# Antibody side chains against a helical face of a YozE SAM-like protein

The surface this antibody covers is mostly helical, with a short loop running between helices. It offers a cluster of acidic side chains, several aromatic rings, and a neighbouring arginine and lysine. It belongs to a YozE SAM-like domain-containing protein from Bacillales, and the binder is a 236-residue Fv.

Target sequence: MLTYKEWLLKFINVDLPIGDIAKEVSVDPNFPNVKDYESIFSYLEGNHTSDSFMRVFEYSYKMYFDSTQK

Starting Fv: VH: EVQLVQSGAEVKKPGESLKISCKGSGYTSTRVKMGWVRQMPGKGLEWMGDIRLHSSKTTYSEKFKVQVTISADKSISTAYLQWSSLKASDTAMYYCAREDRDKRDFVYIPYAYWGQGTLVTVSS VL: DIVMTQTPLSLSVTPGQPASISCRSSQSLEHPLFPASLHWYLQKPGQSPQLLIYKASNRASGVPDRFSGSGSGTDFTLKISRVEAEDVGVYYCSQDFTDTITFGQGTKVEIK

All structures and effects on binding here are computed predictions, not measurements. Numbering runs sequentially along each chain and follows no antibody scheme. Each step makes one swap in the template, meaning the best design so far, and is judged against it.

## 1. Light-chain p.Pro35Ala

The p.Pro35Ala swap is predicted to weaken binding. In the template, this CDR-L1 proline rests against target Tyr59. The alanine variant cannot be placed reliably on the target, so its contacts are unknown. Proline supplies both a small nonpolar surface and a restrained backbone, and either could matter here. The template keeps it.

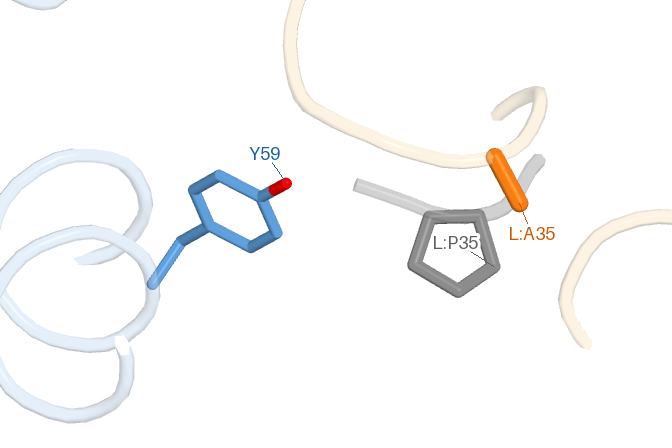
Light-chain p.Pro35Ala beside target Tyr59, with the old side chain in gray, the new one in orange and the target in blue. Dashes in these pictures mark polar contacts in a single prediction; the description keeps to bonds found in a majority of the models.

## 2. Light-chain p.Phe34Tyr

Next to the template, the p.Phe34Tyr variant is predicted to bind better. Both rings lie against target Arg55 and Tyr59, while nearby in CDR-L1, light-chain His31 loses its contact with target Pro17. Tyrosine preserves the aromatic face and adds a hydroxyl, but no new hydrogen bond appears at this step, so the contacts do not explain the gain. Light-chain Tyr34 is carried forward.

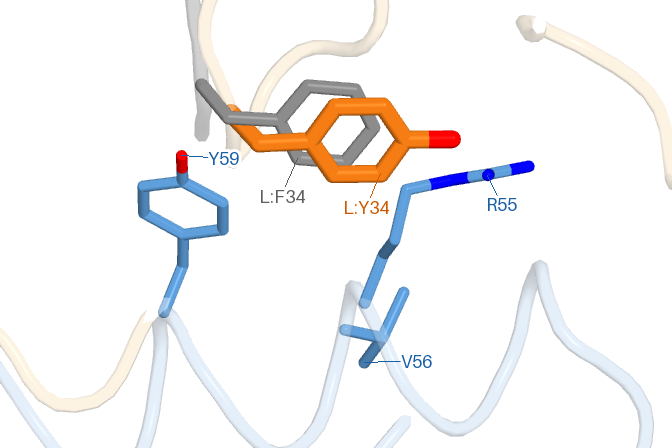
Light-chain p.Phe34Tyr with target Arg55, Val56 and Tyr59.

## 3. Light-chain p.Pro35Ala beside Tyr34

Repeated on the updated template, p.Pro35Ala again makes the Fv a worse predicted binder. Proline still sits against target Tyr59, and alanine again yields no dependable model of the complex. The neighbouring tyrosine apparently does not make up for what the proline supplies, and the swap is dropped.

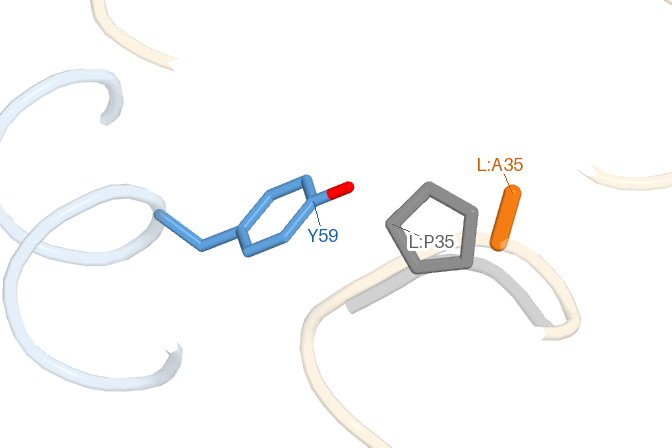
Light-chain p.Pro35Ala next to target Tyr59.

## 4. Heavy-chain p.Lys33Arg

The Fv carrying p.Lys33Arg underperforms the template in computed binding. The CDR-H1 lysine lies against target Asp51 and forms a salt bridge with it, whereas the arginine variant's placement is uncertain. Since both residues are positive, charge alone seems insufficient: the broad guanidinium group may fit poorly where a compact amine works. Lysine stays.

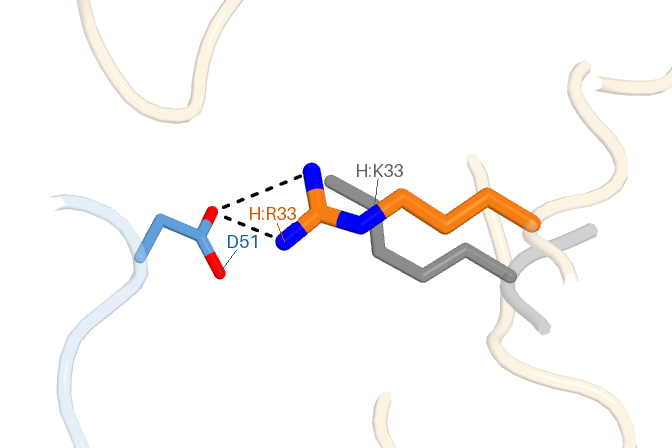
Heavy-chain p.Lys33Arg with target Asp51.

## 5. Light-chain p.Tyr34Ser

With p.Tyr34Ser in place, the Fv is expected to bind far worse. Tyrosine covers target Arg55 and Tyr59, and the serine variant gives no trustworthy pose to compare. Serine keeps a hydroxyl but has neither the reach nor the flat surface shared by phenylalanine and tyrosine, which suggests that the ring is the main requirement. The template retains tyrosine.

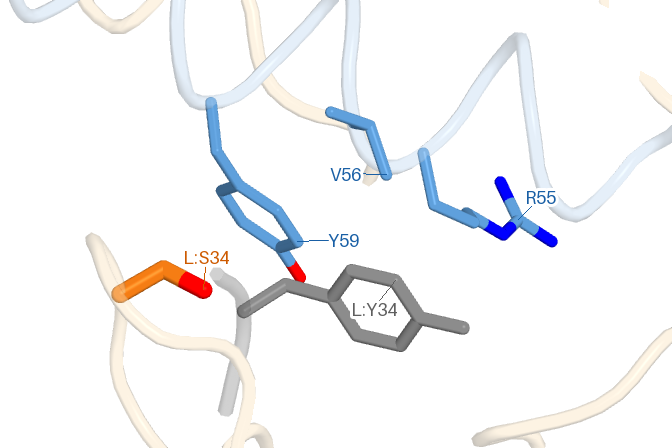
Light-chain p.Tyr34Ser with target Arg55, Val56 and Tyr59.

## 6. Light-chain p.Ser37Gln

The p.Ser37Gln swap improves predicted binding. Serine at this CDR-L1 position makes no consistent contact with the target, while the longer glutamine reaches target Arg55. Light-chain Tyr34 also gains a hydrogen bond to target Ser52 and packing against target Ser52 and Val56, although heavy-chain Lys33 loses its packing against target Asp51.

The benefit may therefore come both from the direct contact and from better seating of the nearby tyrosine. Light-chain Gln37 joins the template.

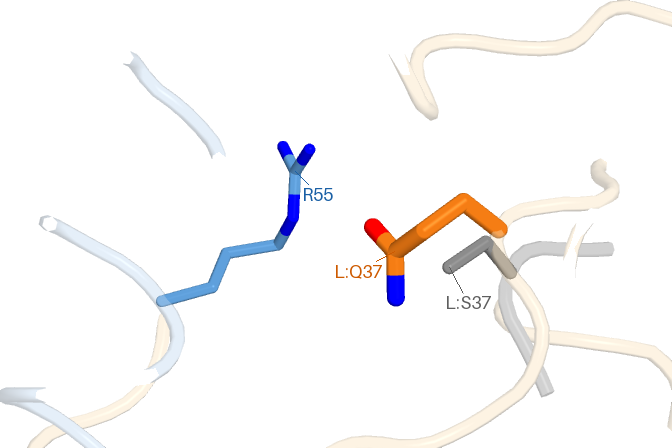
Light-chain p.Ser37Gln beside target Arg55.

## 7. Heavy-chain p.Val107Ala

Compared with the template, the p.Val107Ala variant is modelled to bind about equally well. The CDR-H3 valine touches target Glu58 and Tyr59, and alanine keeps only the tyrosine contact. Valine's extra methyl groups thus seem to add little. With no clear gain from the swap, valine remains.

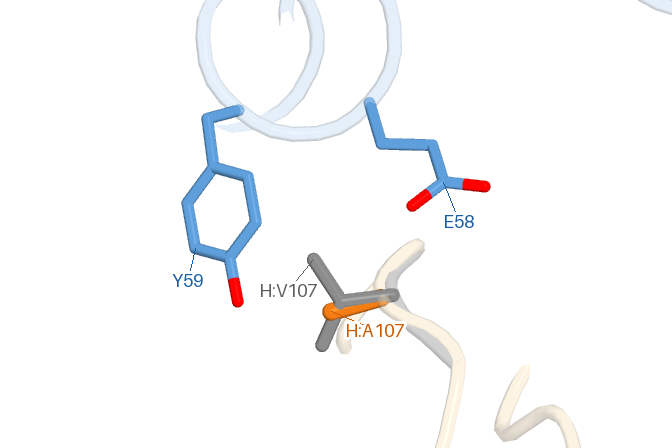
Heavy-chain p.Val107Ala with target Glu58 and Tyr59.

## 8. Heavy-chain p.Asp105Leu

Introducing p.Asp105Leu leaves predicted binding about the same. This CDR-H3 aspartate forms a salt bridge with target Lys62 in the starting design, but only grazes it in the current template. Leucine packs against that lysine instead. A marginal charge interaction and a modest nonpolar contact may be worth about the same, and the template is unchanged.

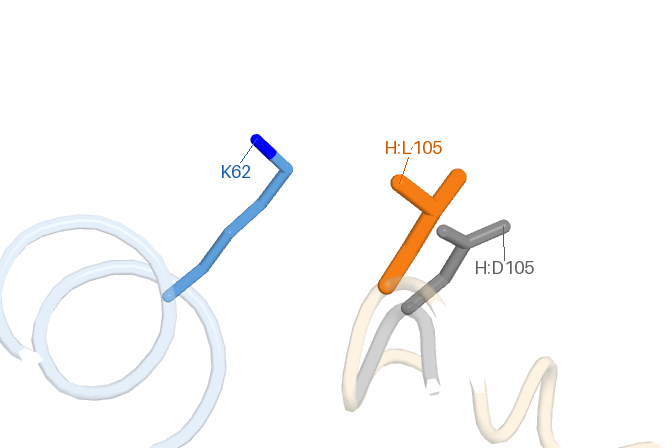
Heavy-chain p.Asp105Leu next to target Lys62.

## 9. Light-chain p.Asp99Arg

The Fv carrying p.Asp99Arg falls far short of the template in predicted binding. The CDR-L3 aspartate sits against target Asp51 and hydrogen-bonds to its backbone, despite the closeness of the two negative charges. Arginine looks complementary on paper, yet produces no reliable pose.

Target Asp51 lies at the start of a helix, where backbone NH groups are often free to donate hydrogen bonds. A carboxylate can accept such a bond and an arginine side chain cannot, which may explain the loss. Aspartate is kept.

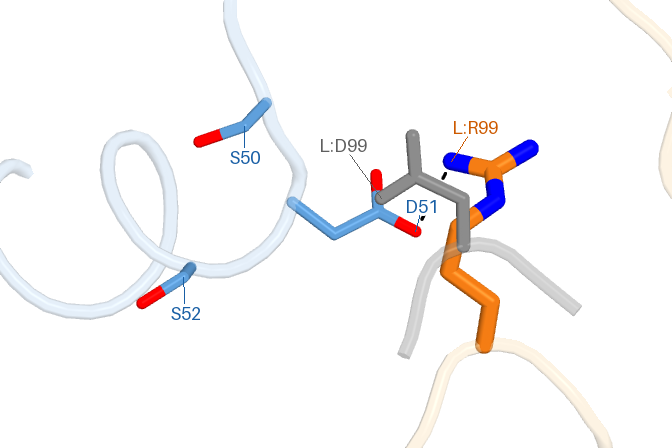
Light-chain p.Asp99Arg with target Ser50, Asp51 and Ser52.

## 10. Light-chain p.Asp99Lys

With p.Asp99Lys in place, binding is again expected to be far worse. Lysine only brushes target Asp51, without the aspartate's hydrogen bond to the backbone. Elsewhere, target Glu45 loses its salt bridge to heavy-chain Arg31 and gains a hydrogen bond from heavy-chain Ser55. The backbone interaction seems to count for more than relieving the charge repulsion, and this swap is also dropped.

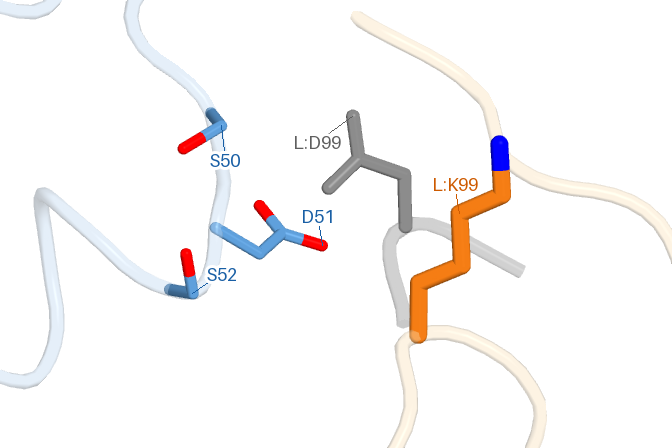
Light-chain p.Asp99Lys with target Ser50, Asp51 and Ser52.

## 11. Light-chain p.Pro35Phe

The p.Pro35Phe swap greatly weakens predicted binding. Phenylalanine could in principle stack on target Tyr59, which the proline touches, but no convincing complex emerges. With both a smaller and a larger nonpolar residue faring worse, proline's compact shape or its hold on the loop probably matters more than hydrophobic area. It stays in the template.

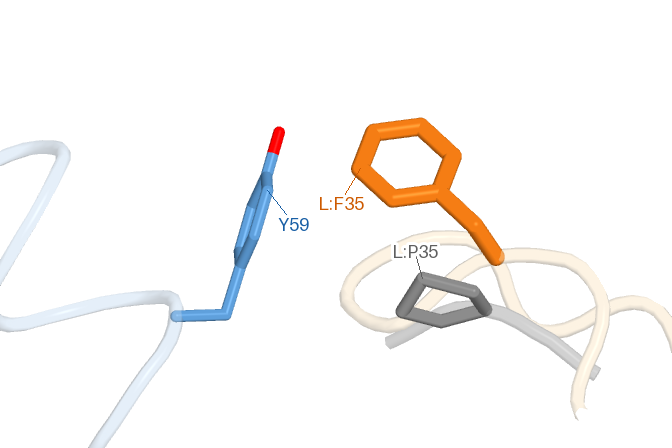
Light-chain p.Pro35Phe beside target Tyr59.

## 12. Heavy-chain p.Arg101Gln

Against the template, the p.Arg101Gln variant is computed to bind far worse. The CDR-H3 arginine lies on target Phe41 and forms a salt bridge with target Glu58. Glutamine replaces these with a hydrogen bond to target Tyr37.

The changes spread further. Heavy-chain Arg52 loses its salt bridge to target Glu45, packing is lost at target Lys62 and Val56, and like charges draw together at target Asp51 and Arg55. A new hydrogen bond between heavy-chain His54 and target Glu45 does not appear to compensate. Heavy-chain Arg101 plausibly helps align the whole interface, and it is retained.

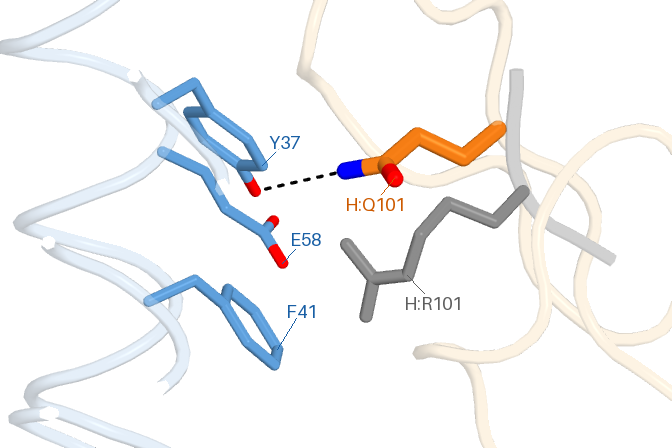
Heavy-chain p.Arg101Gln with target Tyr37, Phe41 and Glu58.

## 13. Light-chain p.Asp99Val

Introducing p.Asp99Val makes the Fv a much poorer predicted binder. Valine scarcely reaches target Asp51, and its side chain cannot hydrogen-bond to the backbone there. Packing shifts elsewhere too, with heavy-chain Tyr108 coming off target Arg55 and contacts reshuffling around target Glu45 and Pro17.

Because a neutral residue also does badly, added positive charge cannot be the whole problem at this position. The likelier common cause is losing the aspartate's hydrogen bond, which the template keeps.

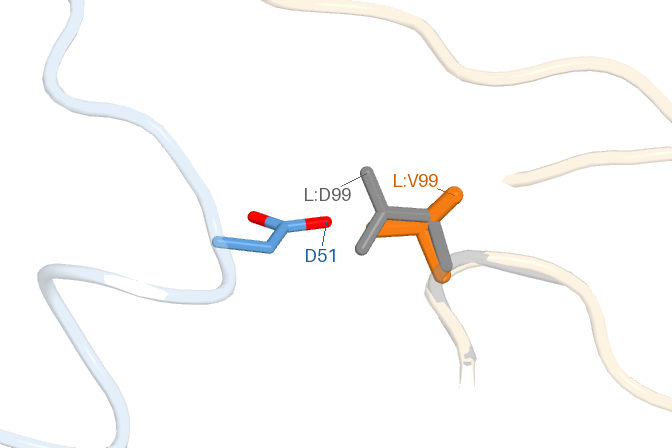
Light-chain p.Asp99Val near target Asp51, with the old binder laid onto the new pose.

## 14. Heavy-chain p.Arg31Ile

The Fv carrying p.Arg31Ile trails the template in modelled binding. This CDR-H1 arginine forms salt bridges with target Glu38 and Glu45, rests on target Phe41 and hydrogen-bonds to target Ser42. Isoleucine instead contacts only target Tyr37.

Heavy-chain Arg52 and His54 now touch target Phe41, but target Asp51 loses its salt bridge to that arginine and its backbone hydrogen bond to light-chain Asp99. A short hydrophobe seems a poor match for this acidic patch, so the swap is dropped.

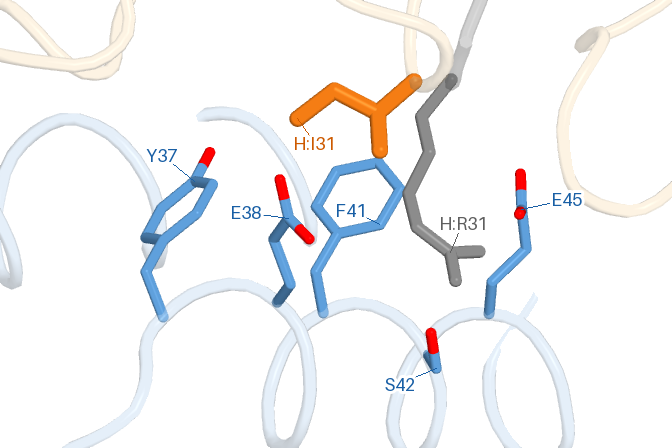
Heavy-chain p.Arg31Ile with target Tyr37, Glu38, Phe41, Ser42 and Glu45.

## 15. Heavy-chain p.Phe106Trp

With p.Phe106Trp in place, the Fv is expected to bind better. Either CDR-H3 residue nestles among target Tyr37, Tyr61, Lys62 and Phe65, with its own backbone hydrogen-bonded to target Tyr37. The partners are unchanged, so the reason is uncertain, but the larger indole may fill this mostly aromatic site more fully. Heavy-chain Trp106 is carried forward.

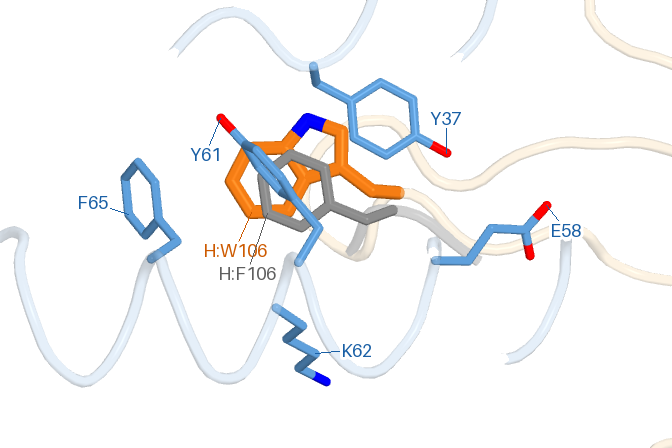
Heavy-chain p.Phe106Trp with target Tyr37, Glu58, Tyr61, Lys62 and Phe65.

## 16. Heavy-chain p.Arg31Thr

The p.Arg31Thr swap sharply weakens predicted binding. In this template, the arginine lies along target Tyr37, Glu38 and Phe41 and forms a salt bridge with the glutamate. Threonine still touches target Glu38 and Phe41 but has no charge to offer.

Despite some new CDR-H2 contacts, heavy-chain Arg52 loses its salt bridge to target Asp51, heavy-chain Lys57 leaves target His48, and heavy-chain Trp106 loses its backbone hydrogen bond. Together with the isoleucine result, this points to a need for length and positive charge. Arginine stays.

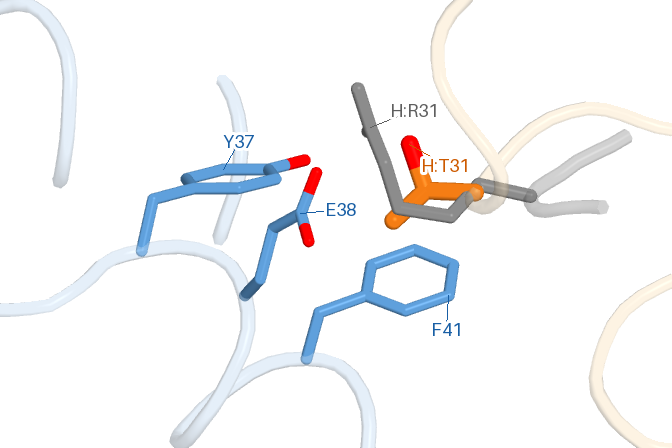
Heavy-chain p.Arg31Thr with target Tyr37, Glu38 and Phe41.

## 17. Heavy-chain p.Tyr108Lys

Next to the template, the p.Tyr108Lys variant is predicted to bind worse. The CDR-H3 tyrosine lies against target Arg55, and its backbone hydrogen-bonds to target Glu58. Lysine makes only glancing contact with target Asp51 and Glu58, though CDR-H2 gains contacts with target Thr49 and Phe41. An aromatic ring is probably a better neighbour for the target's arginine than another flexible cation, and tyrosine is kept.

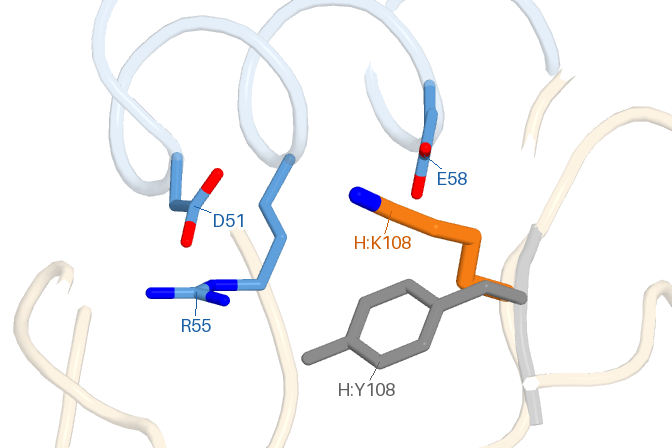
Heavy-chain p.Tyr108Lys with target Asp51, Arg55 and Glu58.

## The best design and what the target wants

The best design is the template from step 15, combining light-chain p.Phe34Tyr/p.Ser37Gln with heavy-chain p.Phe106Trp. It is predicted to bind far better than the starting Fv, with moderate confidence in the modelled interface.

Final Fv: VH: EVQLVQSGAEVKKPGESLKISCKGSGYTSTRVKMGWVRQMPGKGLEWMGDIRLHSSKTTYSEKFKVQVTISADKSISTAYLQWSSLKASDTAMYYCAREDRDKRDWVYIPYAYWGQGTLVTVSS VL: DIVMTQTPLSLSVTPGQPASISCRSSQSLEHPLYPAQLHWYLQKPGQSPQLLIYKASNRASGVPDRFSGSGSGTDFTLKISRVEAEDVGVYYCSQDFTDTITFGQGTKVEIK

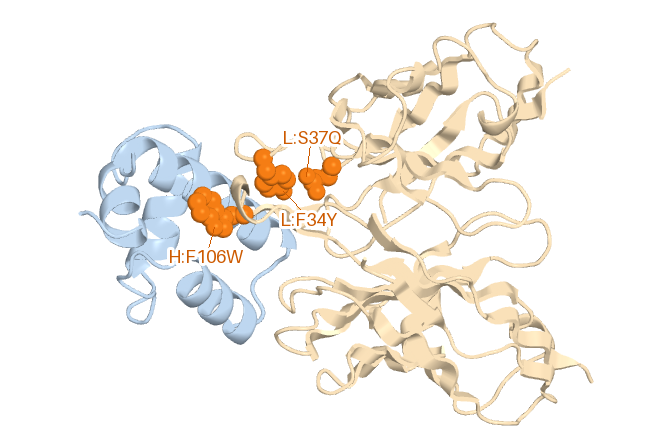
The whole final complex, with the target in pale blue, the binder in pale orange and side chains that differ from the start as orange spheres.

Around target Arg55 and Tyr59, the predictions favor aromatic rings and a well-shaped loop: tyrosine at light-chain 34 and heavy-chain 108, proline at light-chain 35, and the reach of glutamine at light-chain 37. The site formed by target Tyr37, Tyr61, Lys62 and Phe65 favors a large aromatic at heavy-chain 106, with tryptophan ahead of phenylalanine.

For the acidic residues, the predictions favor particular cations: heavy-chain Arg31 for target Glu38, heavy-chain Arg101 for target Glu58, and lysine over arginine at heavy-chain 33 for target Asp51. The backbone of that same aspartate is best served by light-chain Asp99, despite the like charge.

Heavy-chain 105 and 107 look more forgiving, each tolerating the swap tried. The predictions argue against removing the rings beside target Arg55, replacing light-chain Pro35, neutralizing heavy-chain Arg31 or Arg101, or removing an apparent charge clash without first checking for a hydrogen bond to the target's backbone.